Target, a tetratricopeptide repeat protein from bacteria: MSVAELYETGFQARCDGKYGYAKMMFESILGQEPNHADAQWQMGLIQGFEGDFDGSIATLQKVVDANPAHIHARYDLGMTQMMLGMDEEACAHFHEVLRQDPSHEKAKQQIAYCG
Parent sequence at the outset, an antibody Fv given as VH and VL: VH: EVQLVESGGGLIQPGGSLRLSCAASGLTISKLGMSWVRQAPGKGLEWVSVIFDKERTRYADSVKGRFTISRDNSKNTLYLQMNSLRAEDTAVYYCARYAWFLGSWGQGTLVTVSS VL: DIQMTQSPSSLSASVGDRVTITCQASQDRVLYLNWYQQKPGKAPKLLIYDASTLQTGVPSRFSGSGSGTDFTFTISSLQPEDIATYYCQQSFSRSFTFGQGTRLEIK

A model of the two together, with the target as the first chain:
């Protein structure tokens, strides 16, 4: 399967709650392209759905460090940090999302509660 | 297969103390968020407390200062220490795996606080 | 905290009816909106998470939709075994909040 086909299959599997299968697909991508930002992002999301929030934050942080323009991963990092009460770090990410995309509706809503 | 089994419920007088246990099998709770949720007779569900893998804990305002969530990793068991019990603490207490949703629920244990 | 308001508090419907339950958040901060079914004397059971994703093994007559502050839960054709109380629940780091519940009865 191509990287694109693996990604689409893995994405659908994650949306269906089939996290084991989704991880197999994204790990296959990362075996070919170790720096594939979207596959790493999806692995980070799966960690959160499985309850590994510390692992999710670590994975998503690597994505945004290597790919500063990856808005989706940055937003999801901020939301995962909010789950653990890391409000300052989360709000910094929401501010950066809005700096890059001033029309980002969800980040606008979150920043209203940053204090 | 994941199983959560609550125990330690019973009848107690106001001002008394009680410790609930939730024995887990099929998952290692030391790495995951774990939560208590209660339901007063004829009433809705109320979140009570959560513990994360970094020993971060949170409590609903209604129990803060009176209840303590903890776990014993060697026994794979979650606890809820309940002190200064009040009539309004009367409920069935459930433990659940805490992720982006409350999965894997126990069967519940009844706590009755009455003179 | 985010308050979740369910409507209606109770309803009666006939087998085969379309049933709709709504849930409204007091703030547009809901990260994940989940729906649970609780049958009498049983623990709650997750049906839907992230507004619209059916949990494995949940019948397709159940569905969910919505975003922001307004969420809807639907049973497309009510069955006798669907007698239960239904709860919405929002996930956010400071607290989980449940709606007050909707008791569903069969006429």
């Amino acid at each position: 399967m191509s990287v694109a086909e693996l990604y689409e299959t893995g994405f659908q599997a994650r949306c269906d709650g089939k996290y084991g299968y989704a991880k197999m697909m994204f790990e296959s991508i990362l075996g070919q392209e170790p720096n594939h930002a979207d596959a790493q992002w999806q692995m980070g999301l799966i960690q959160g759905f499985e309850g590994d929030f510390d692992g999710s934050i670590a994975t998503l942080q690597k994505v945004v460090d290597a790919n500063p323009a990856h808005i989706h991963a940055r937003y999801d990092l901020g939301m995962t940090q909010m789950m653990l009460g890391m409000d300052e770090e989360a709000c910094a990410h929401f501010h950066e999302v809005l700096r890059q995309d001033p029309s980002h509706e969800k980040a606008k809503q979150q920043i209203a509660y940053c204090g | 297969e994941v199983q959560l089994v609550e125990s330690g419920g019973g009848l107690i007088q106001p001002g008394g103390s009680l410790r609930l246990s939730c024995a887990a099998s099929g998952l290692t709770i030391s790495k995951l968020g774990m939560s208590w949720v209660r339901q007063a007779p004829g009433k809705g569900l109320e979140w009570v407390s959560v513990i994360f893998d970094k020993e971060r804990t949170r409590y609903a305002d209604s129990v803060k200062g009176r209840f303590t969530i903890s776990r014993d990793n060697s026994k794979n068991t979650l606890y809820l220490q309940m002190n200064s019990l009040r009539a309004e603490d009367t409920a069935v207490y459930y433990c659940a795996r805490y992720a982006w949703f409350l999965g894997s629920w126990g069967q519940g244990t009844l706590v009755t606080v009455s003179s | 905290d985010i308050q979740m308001t369910q409507s209606p508090s109770s309803l009666s419907a006939s087998v085969g009816d379309r049933v709709t339950i709504t849930c409204q958040a007091s703030q547009d901060r809901v990260l994940y909106l989940n729906w649970y079914q609780q049958k009498p004397g049983k623990a709650p059971k997750l049906l839907i998470y992230d507004a619209s994703t059916l949990q494995t093994g949940v019948p397709s007559r159940f569905s969910g939709s919505g975003s922001g502050t307004d969420f809807t839960f639907t049973i497309s054709s009510l069955q006798p075994e669907d007698i239960a109380t239904y709860y919405c629940q929002q996930s956010f780091s400071r607290s989980f909040t449940f709606g007050q519940g909707t008791r569903l009865e069969i006429k």

Residues are numbered sequentially along each chain as shown. Tetratricopeptide repeats are helical motifs that commonly serve as protein-docking surfaces.

The site on the target is mostly helical. Its greasy and aromatic part comprises Tyr19, Phe49, Phe53, Met79, Met82, Met83, Leu84 and Tyr113. Around it lie acidic residues, among them Asp16, Glu50, Asp52, Asp54 and Asp87, and Gly51 sits in a loop. At the outset VH Trp100, in CDR-H3, packs among target Gly48, Phe49, Phe53, Thr80 and Met83, while VH Arg58 hydrogen-bonds to the backbone of target Met83 and Leu84. VL Arg94 forms a salt bridge with target Asp87.

Nothing here has been measured: both the structures and the binding effects are computed by a structure prediction model. Each trial is made on the parent sequence, meaning the best design so far, and a swap is carried forward only if it is predicted to bind better.

### Trial 1: VL L31M/T56D

If VL L31M/T56D is applied to the binder, binding is predicted to stay flat. Leu31, in CDR-L1, packs on target Met79; Met31 does the same and also reaches target Met83. Thr56, in CDR-L2, only grazes target Asp16, and Asp56 has no lasting contact. Elsewhere, VH Arg58 loses its hydrogen bond to the backbone of target Met83. One flexible greasy side chain probably replaces another at little cost, though the two swaps are not separated. The parent sequence stays as it is.

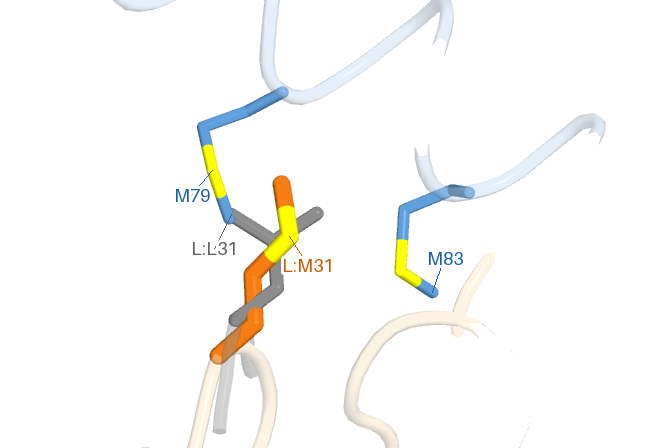
Close-up of VL L31M near target Met79 and Met83, with the old side chain in gray, the new one in orange and the target's residues in blue. Here and below, any dashes link polar atoms that lie close in one sampled model; the text goes by what most predictions agree on, which may be fewer bonds.

### Trial 2: VH G33A/VL L31N

Due to VH G33A/VL L31N, the interaction is predicted to be reinforced. In CDR-H1, Gly33 has only slight contact with target Gly51, whereas Ala33 packs on target Phe53. In CDR-L1, Asn31 keeps the packing of Leu31 on target Met79. VL Phe92 also gains contact with Met79, while VH Arg58 loses contacts with target Met83 and Leu84. The added methyl group of Ala33 may help by meeting an aromatic ring, but the gain belongs to the pair. Both swaps are carried forward.

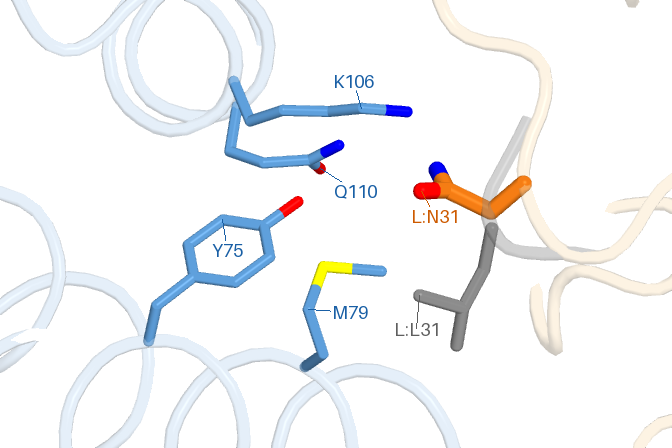
Close-up of VL L31N with target Tyr75, Met79, Lys106 and Gln110.

### Trial 3: VH R97Q

With VH R97Q, this binder is predicted to hold the target more tightly than the parent sequence does. Position 97 is in CDR-H3, where the Arg side chain hydrogen-bonds to the backbone of target Glu50. Gln97 makes the same hydrogen bond, and no other contact changes. The positive charge therefore seems unnecessary here, but the contacts do not show why losing it should help. Gln97 joins the parent sequence.

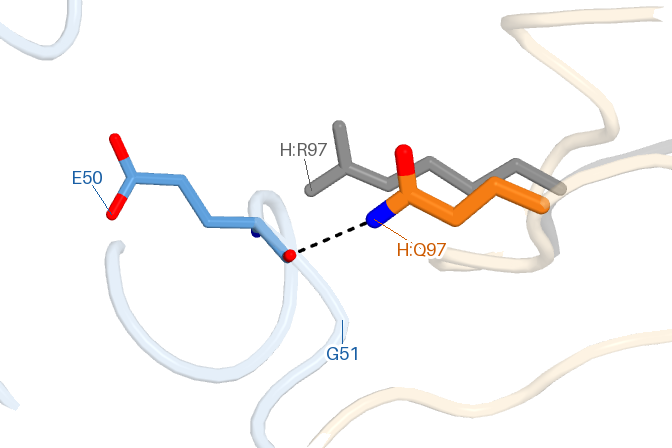
Close-up of VH R97Q with target Glu50 and Gly51.

### Trial 4: VH W100F

Binding with VH W100F is predicted to worsen greatly. Trp100, in CDR-H3, packs on target Phe49, Phe53, Thr80 and Met83. Phe100 still meets Phe49, Phe53 and Met83 and touches target Gly48, but it loses Thr80. Even a new salt bridge between VH Lys54 and target Asp54 does not offset the loss. Phe is aromatic but smaller, so it probably fills this greasy site less completely. Trp100 remains in the parent sequence.

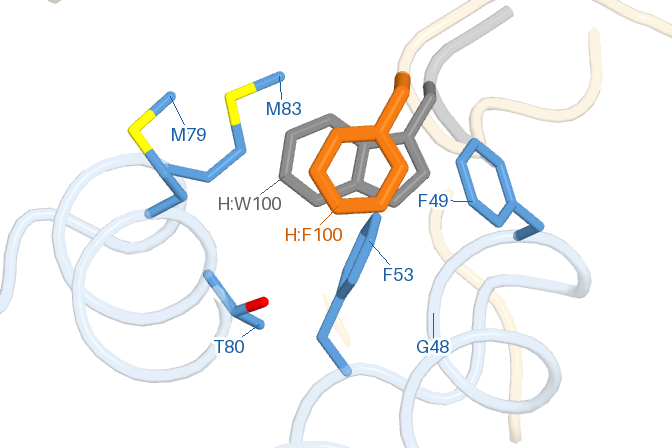
Close-up of VH W100F with target Gly48, Phe49, Phe53, Met79, Thr80 and Met83.

### Trial 5: VL R29I

VL R29I on the binder: predicted binding is down vs. the parent sequence. Arg29, in CDR-L1, packs on target Tyr113, and Ile29 finds no steady partner. VL Gln27 now packs on Tyr113 instead, but VL Asn31 comes away from target Met79 and VH Arg56 from target Leu84. Ile is shorter and uncharged, which probably leaves it poorly suited to this more polar edge of the site. The swap is dropped and Arg29 stays.

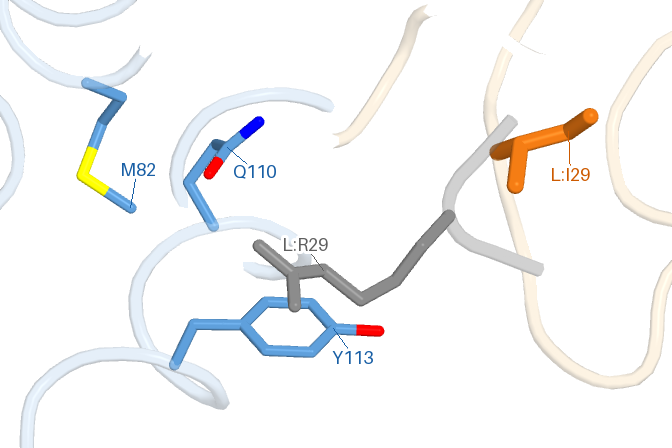
Close-up of VL R29I with target Met82, Gln110 and Tyr113.

### Trial 6: VH W100M

If VH W100M is applied to the binder, binding is predicted to go down sharply. As before, Trp100 packs on target Phe49, Phe53, Thr80 and Met83. With Met100 the model settles on no clear arrangement, so there are no new contacts to compare. Met is greasy but has no aromatic ring and less bulk than Trp, which fits the idea that this position needs a large, flat side chain. The parent sequence keeps Trp100.

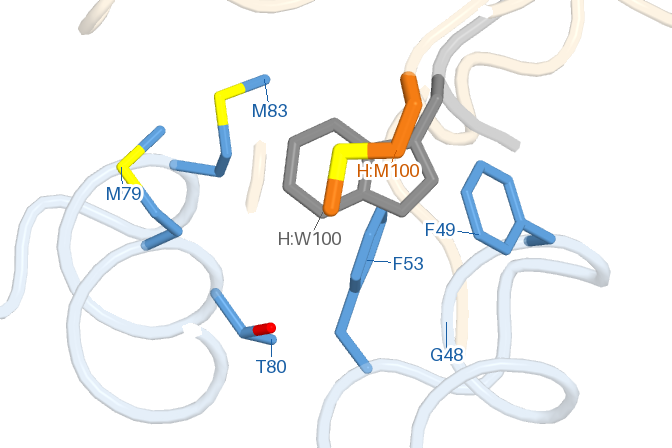
Close-up of VH W100M with target Gly48, Phe49, Phe53, Met79, Thr80 and Met83.

### Trial 7: VH A33G/VL N31L

Due to VH A33G/VL N31L, the interaction is predicted to be badly undermined. These swaps restore the two residues present at the outset. Ala33 shares a backbone-to-backbone hydrogen bond with target Gly51 and packs on target Phe53; Gly33 keeps only a slight contact with Gly51. At VL position 31, both Asn and Leu pack on target Met79. The clearer loss is thus at VH position 33, where Gly has no side chain to offer Phe53, but the trial cannot divide the effect between the swaps. Ala33 and Asn31 are retained.

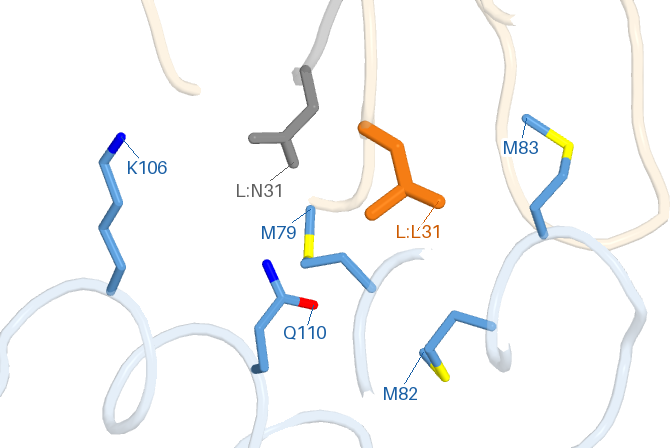
Close-up of VL N31L with target Met79, Met82, Met83, Lys106 and Gln110.

### Trial 8: VL S52D

With VL S52D, the binder is predicted to bind the target more tightly than the parent sequence does. Position 52 is in CDR-L2, and neither Ser nor Asp has a steady contact with the target. The changes are elsewhere: VH Leu32 moves from target Gly51 to Asp52, VH Trp100 gains Gly48 and VH Phe101 gains Phe49. Against that, VL Tyr49 loses its hydrogen bond to target Tyr19, and VH Arg56 loses target Leu84. These mixed shifts do not explain the gain. Asp52 is carried forward all the same.

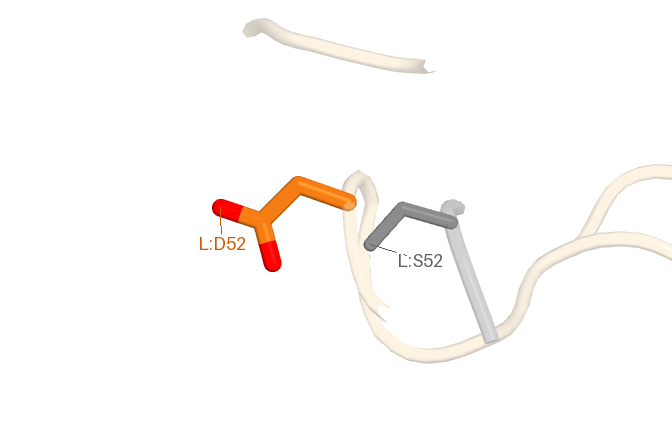
Close-up of VL S52D, where no target residue is close enough to be drawn.

### Trial 9: VH Y98Q/VL S93G

Binding with VH Y98Q/VL S93G is predicted to improve. In CDR-H3, Tyr98 packs on target Met83, while Gln98 only brushes target Gly51, Phe53 and Met83. In CDR-L3, Ser93 and Gly93 alike make slight contact with target Met82 and Met83. VH Arg58 regains its hydrogen bond to the backbone of Met83, and the backbone of VL Asp28 now bonds to target Tyr113. VL Arg29, however, loses a hydrogen bond to target Gln110. The local contacts do not account for the gain, and neither swap can claim it alone. Both enter the parent sequence.

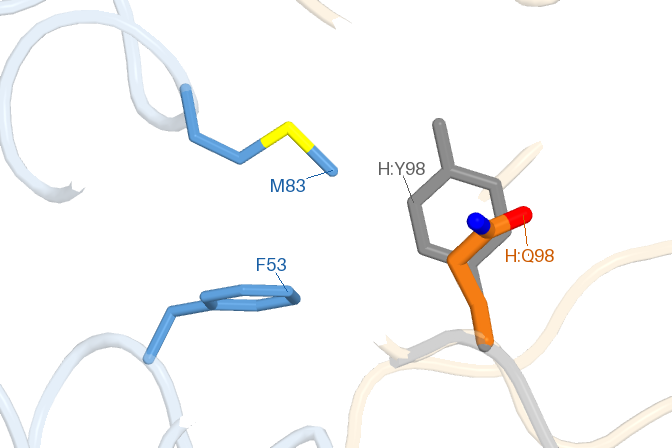
Close-up of VH Y98Q with target Phe53 and Met83.

### Trial 10: VL T53S/S91N

VL T53S/S91N on the binder: predicted binding is flat vs. the parent sequence. Position 53, in CDR-L2, has no steady target contact with either Thr or Ser. Position 91, in CDR-L3, lightly touches target Met83 as Ser and again as Asn. All four side chains are small and polar, so it is unsurprising that little changes at the margin of the interface. The parent sequence is unchanged.

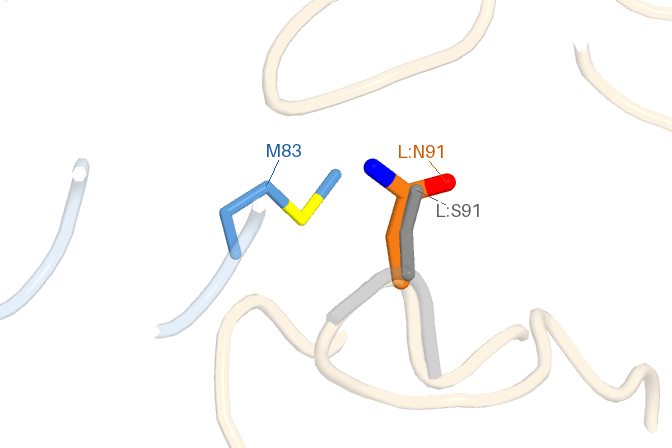
Close-up of VL S91N with target Met83.

### Trial 11: VH Q98H

If VH Q98H is applied to the binder, binding is predicted to stay flat. Gln98 brushes target Gly51, Phe53 and Met83, and His98 does likewise. The one recorded loss is the packing of VL Phe92 on Met83. Both side chains are polar and of middling size, which may be why this lightly engaged position accepts either. Gln98 remains in place.

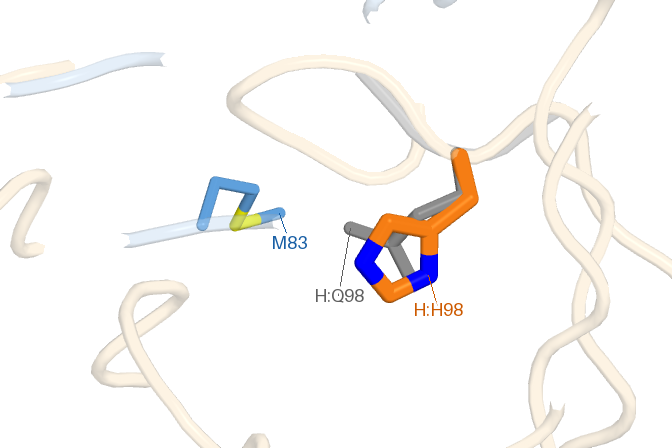
Close-up of VH Q98H with target Met83.

### Trial 12: VH Q98H/VL R29I

Due to VH Q98H/VL R29I, the interaction is predicted to be severely undermined. His98 keeps slight contact with target Phe53 and Met83. Ile29 loses the packing of Arg29 on target Tyr113, and VL Asn31 gives up both its packing on target Met79 and its hydrogen bond to target Gln110. A new hydrogen bond from VL Tyr32 to target Tyr75 does not compensate. Since Q98H alone leaves the prediction flat, the fall probably depends on losing the charged Arg29. Neither swap is kept.

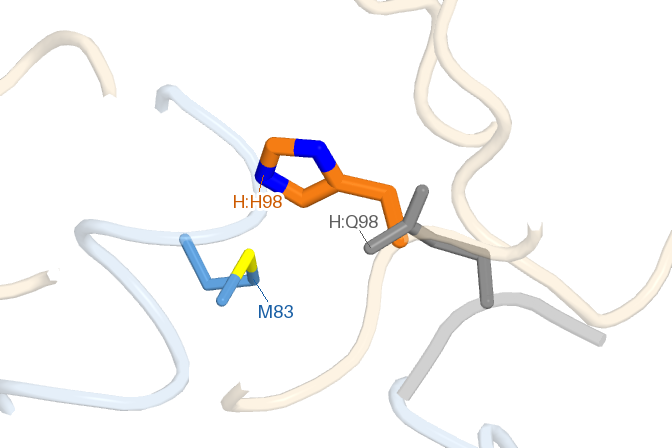
Close-up of VH Q98H, here combined with VL R29I, with target Met83.

### Trial 13: VL R29K

With VL R29K, the binder is predicted to bind the target just as the parent sequence does. Lys29 packs on target Tyr113, as Arg29 does, and no other contact changes. Lys and Arg are both long and positively charged, whereas Ile is neither, so these shared features are probably what the position needs. Arg29 stays in the parent sequence.

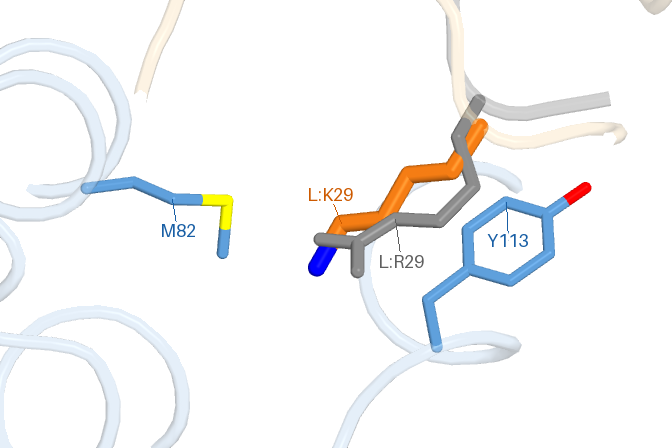
Close-up of VL R29K with target Met82 and Tyr113.

### Trial 14: VL Y49L

Binding with VL Y49L is predicted to hold. Tyr49 is a framework residue that packs on target Phe49, and Leu49 packs there too. VL Tyr32 also gains contact with Phe49, and VH Ala99 with target Glu50. A greasy surface against Phe49 seems to be enough, with no clear need for an aromatic ring. Tyr49 is retained.

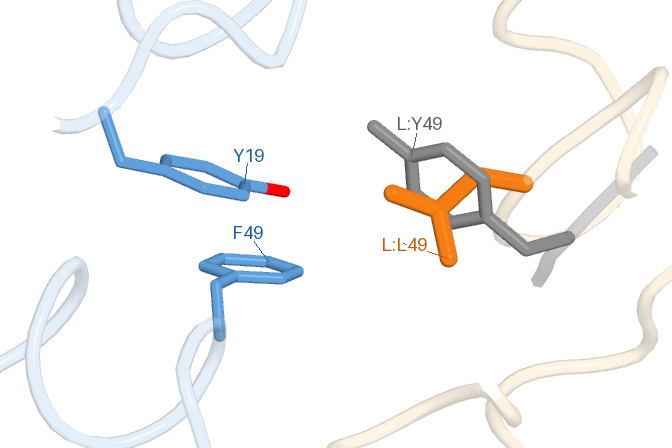
Close-up of VL Y49L with target Tyr19 and Phe49.

### Trial 15: VH A33V

VH A33V on the binder: predicted binding is far down vs. the parent sequence. Val33 still packs on target Phe53, but the backbone hydrogen bond that Ala33 shares with target Gly51 disappears. The whole pose shifts: VH Leu32 leaves target Asp52, VH Phe52 leaves Phe53 and VH Asp53 leaves target Asp54. Val is bulkier than Ala and is probably too large for this close approach. The parent sequence keeps Ala33.

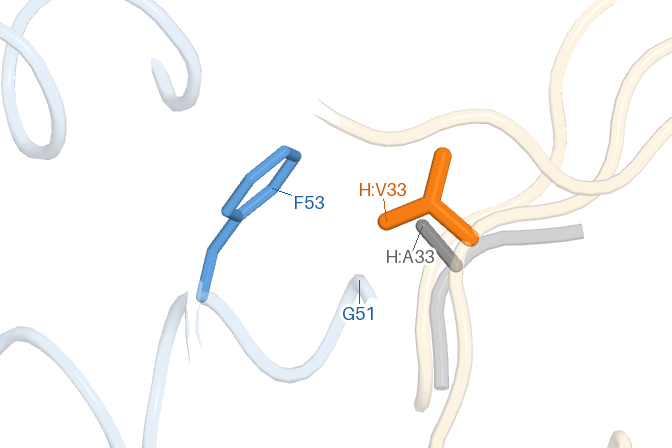
Close-up of VH A33V with target Gly51 and Phe53.

### Trial 16: VH R58S/VL G93I

If VH R58S/VL G93I is applied to the binder, binding is predicted to go down. The Arg58 side chain, in CDR-H2, hydrogen-bonds to the backbone of target Met83 and Leu84; Ser58 makes no steady contact. Ile93 touches target Met82 and Met83 as lightly as Gly93 does. VL Asn31 also loses its hydrogen bond to target Gln110. Ser is probably too short to replace Arg, although the paired swap at position 93 may contribute. Neither is carried forward.

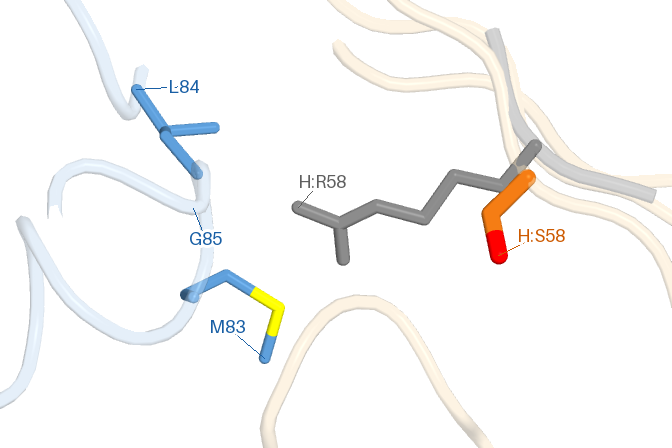
Close-up of VH R58S with target Met83, Leu84 and Gly85.

### The final design

The best design overall is the parent sequence as it stands after trial 9, with VH G33A/R97Q/Y98Q and VL L31N/S52D/S93G. It is predicted to bind far better than the sequence at the outset: VH: EVQLVESGGGLIQPGGSLRLSCAASGLTISKLAMSWVRQAPGKGLEWVSVIFDKERTRYADSVKGRFTISRDNSKNTLYLQMNSLRAEDTAVYYCAQQAWFLGSWGQGTLVTVSS VL: DIQMTQSPSSLSASVGDRVTITCQASQDRVNYLNWYQQKPGKAPKLLIYDADTLQTGVPSRFSGSGSGTDFTFTISSLQPEDIATYYCQQSFGRSFTFGQGTRLEIK

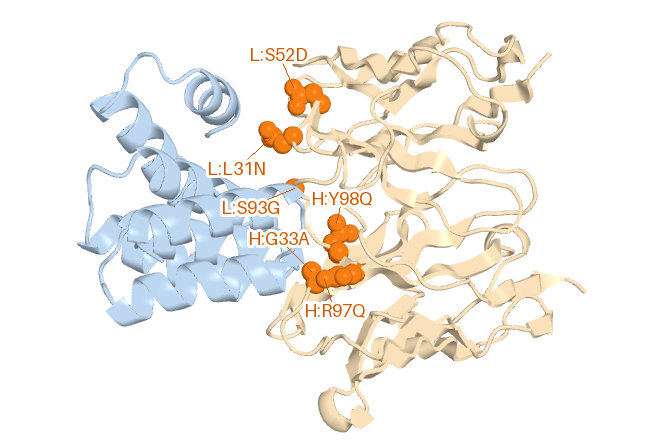
The whole final complex, with the target in pale blue, the binder in pale orange and the side chains that differ from the start as orange spheres.

### What this target wants from a binder

The predictions favor a large aromatic anchor at the center of the site. VH position 100 wants Trp, against target Phe49, Phe53, Thr80 and Met83; both Phe and Met cost a great deal. Beside it, VH position 33 wants a small residue. Ala suits it, Val is predicted to be far worse, and Gly also looks poor, though it was only compared together with a change at VL position 31.

At the edge near target Tyr113, VL position 29 wants a long, positively charged side chain. Arg and Lys are equivalent, and Ile is best avoided. Arg at VH position 58 is worth keeping for its hydrogen bonds to the target backbone, with some doubt because its loss was tested only alongside VL G93I. At VH position 97, Gln is favored over Arg and keeps the hydrogen bond to target Glu50.

Other positions are more forgiving. VH position 98 accepts Gln or His, and VL position 49 accepts Tyr or Leu. Asn at VL position 31 and Gly at VL position 93 belong to favorable pairs, so their separate value is unknown. Asp at VL position 52 is favored without a contact to explain it. The salt bridges from VH Arg56 to target Asp54 and from VL Arg94 to target Asp87 suit an acidic surface, but no trial tests them.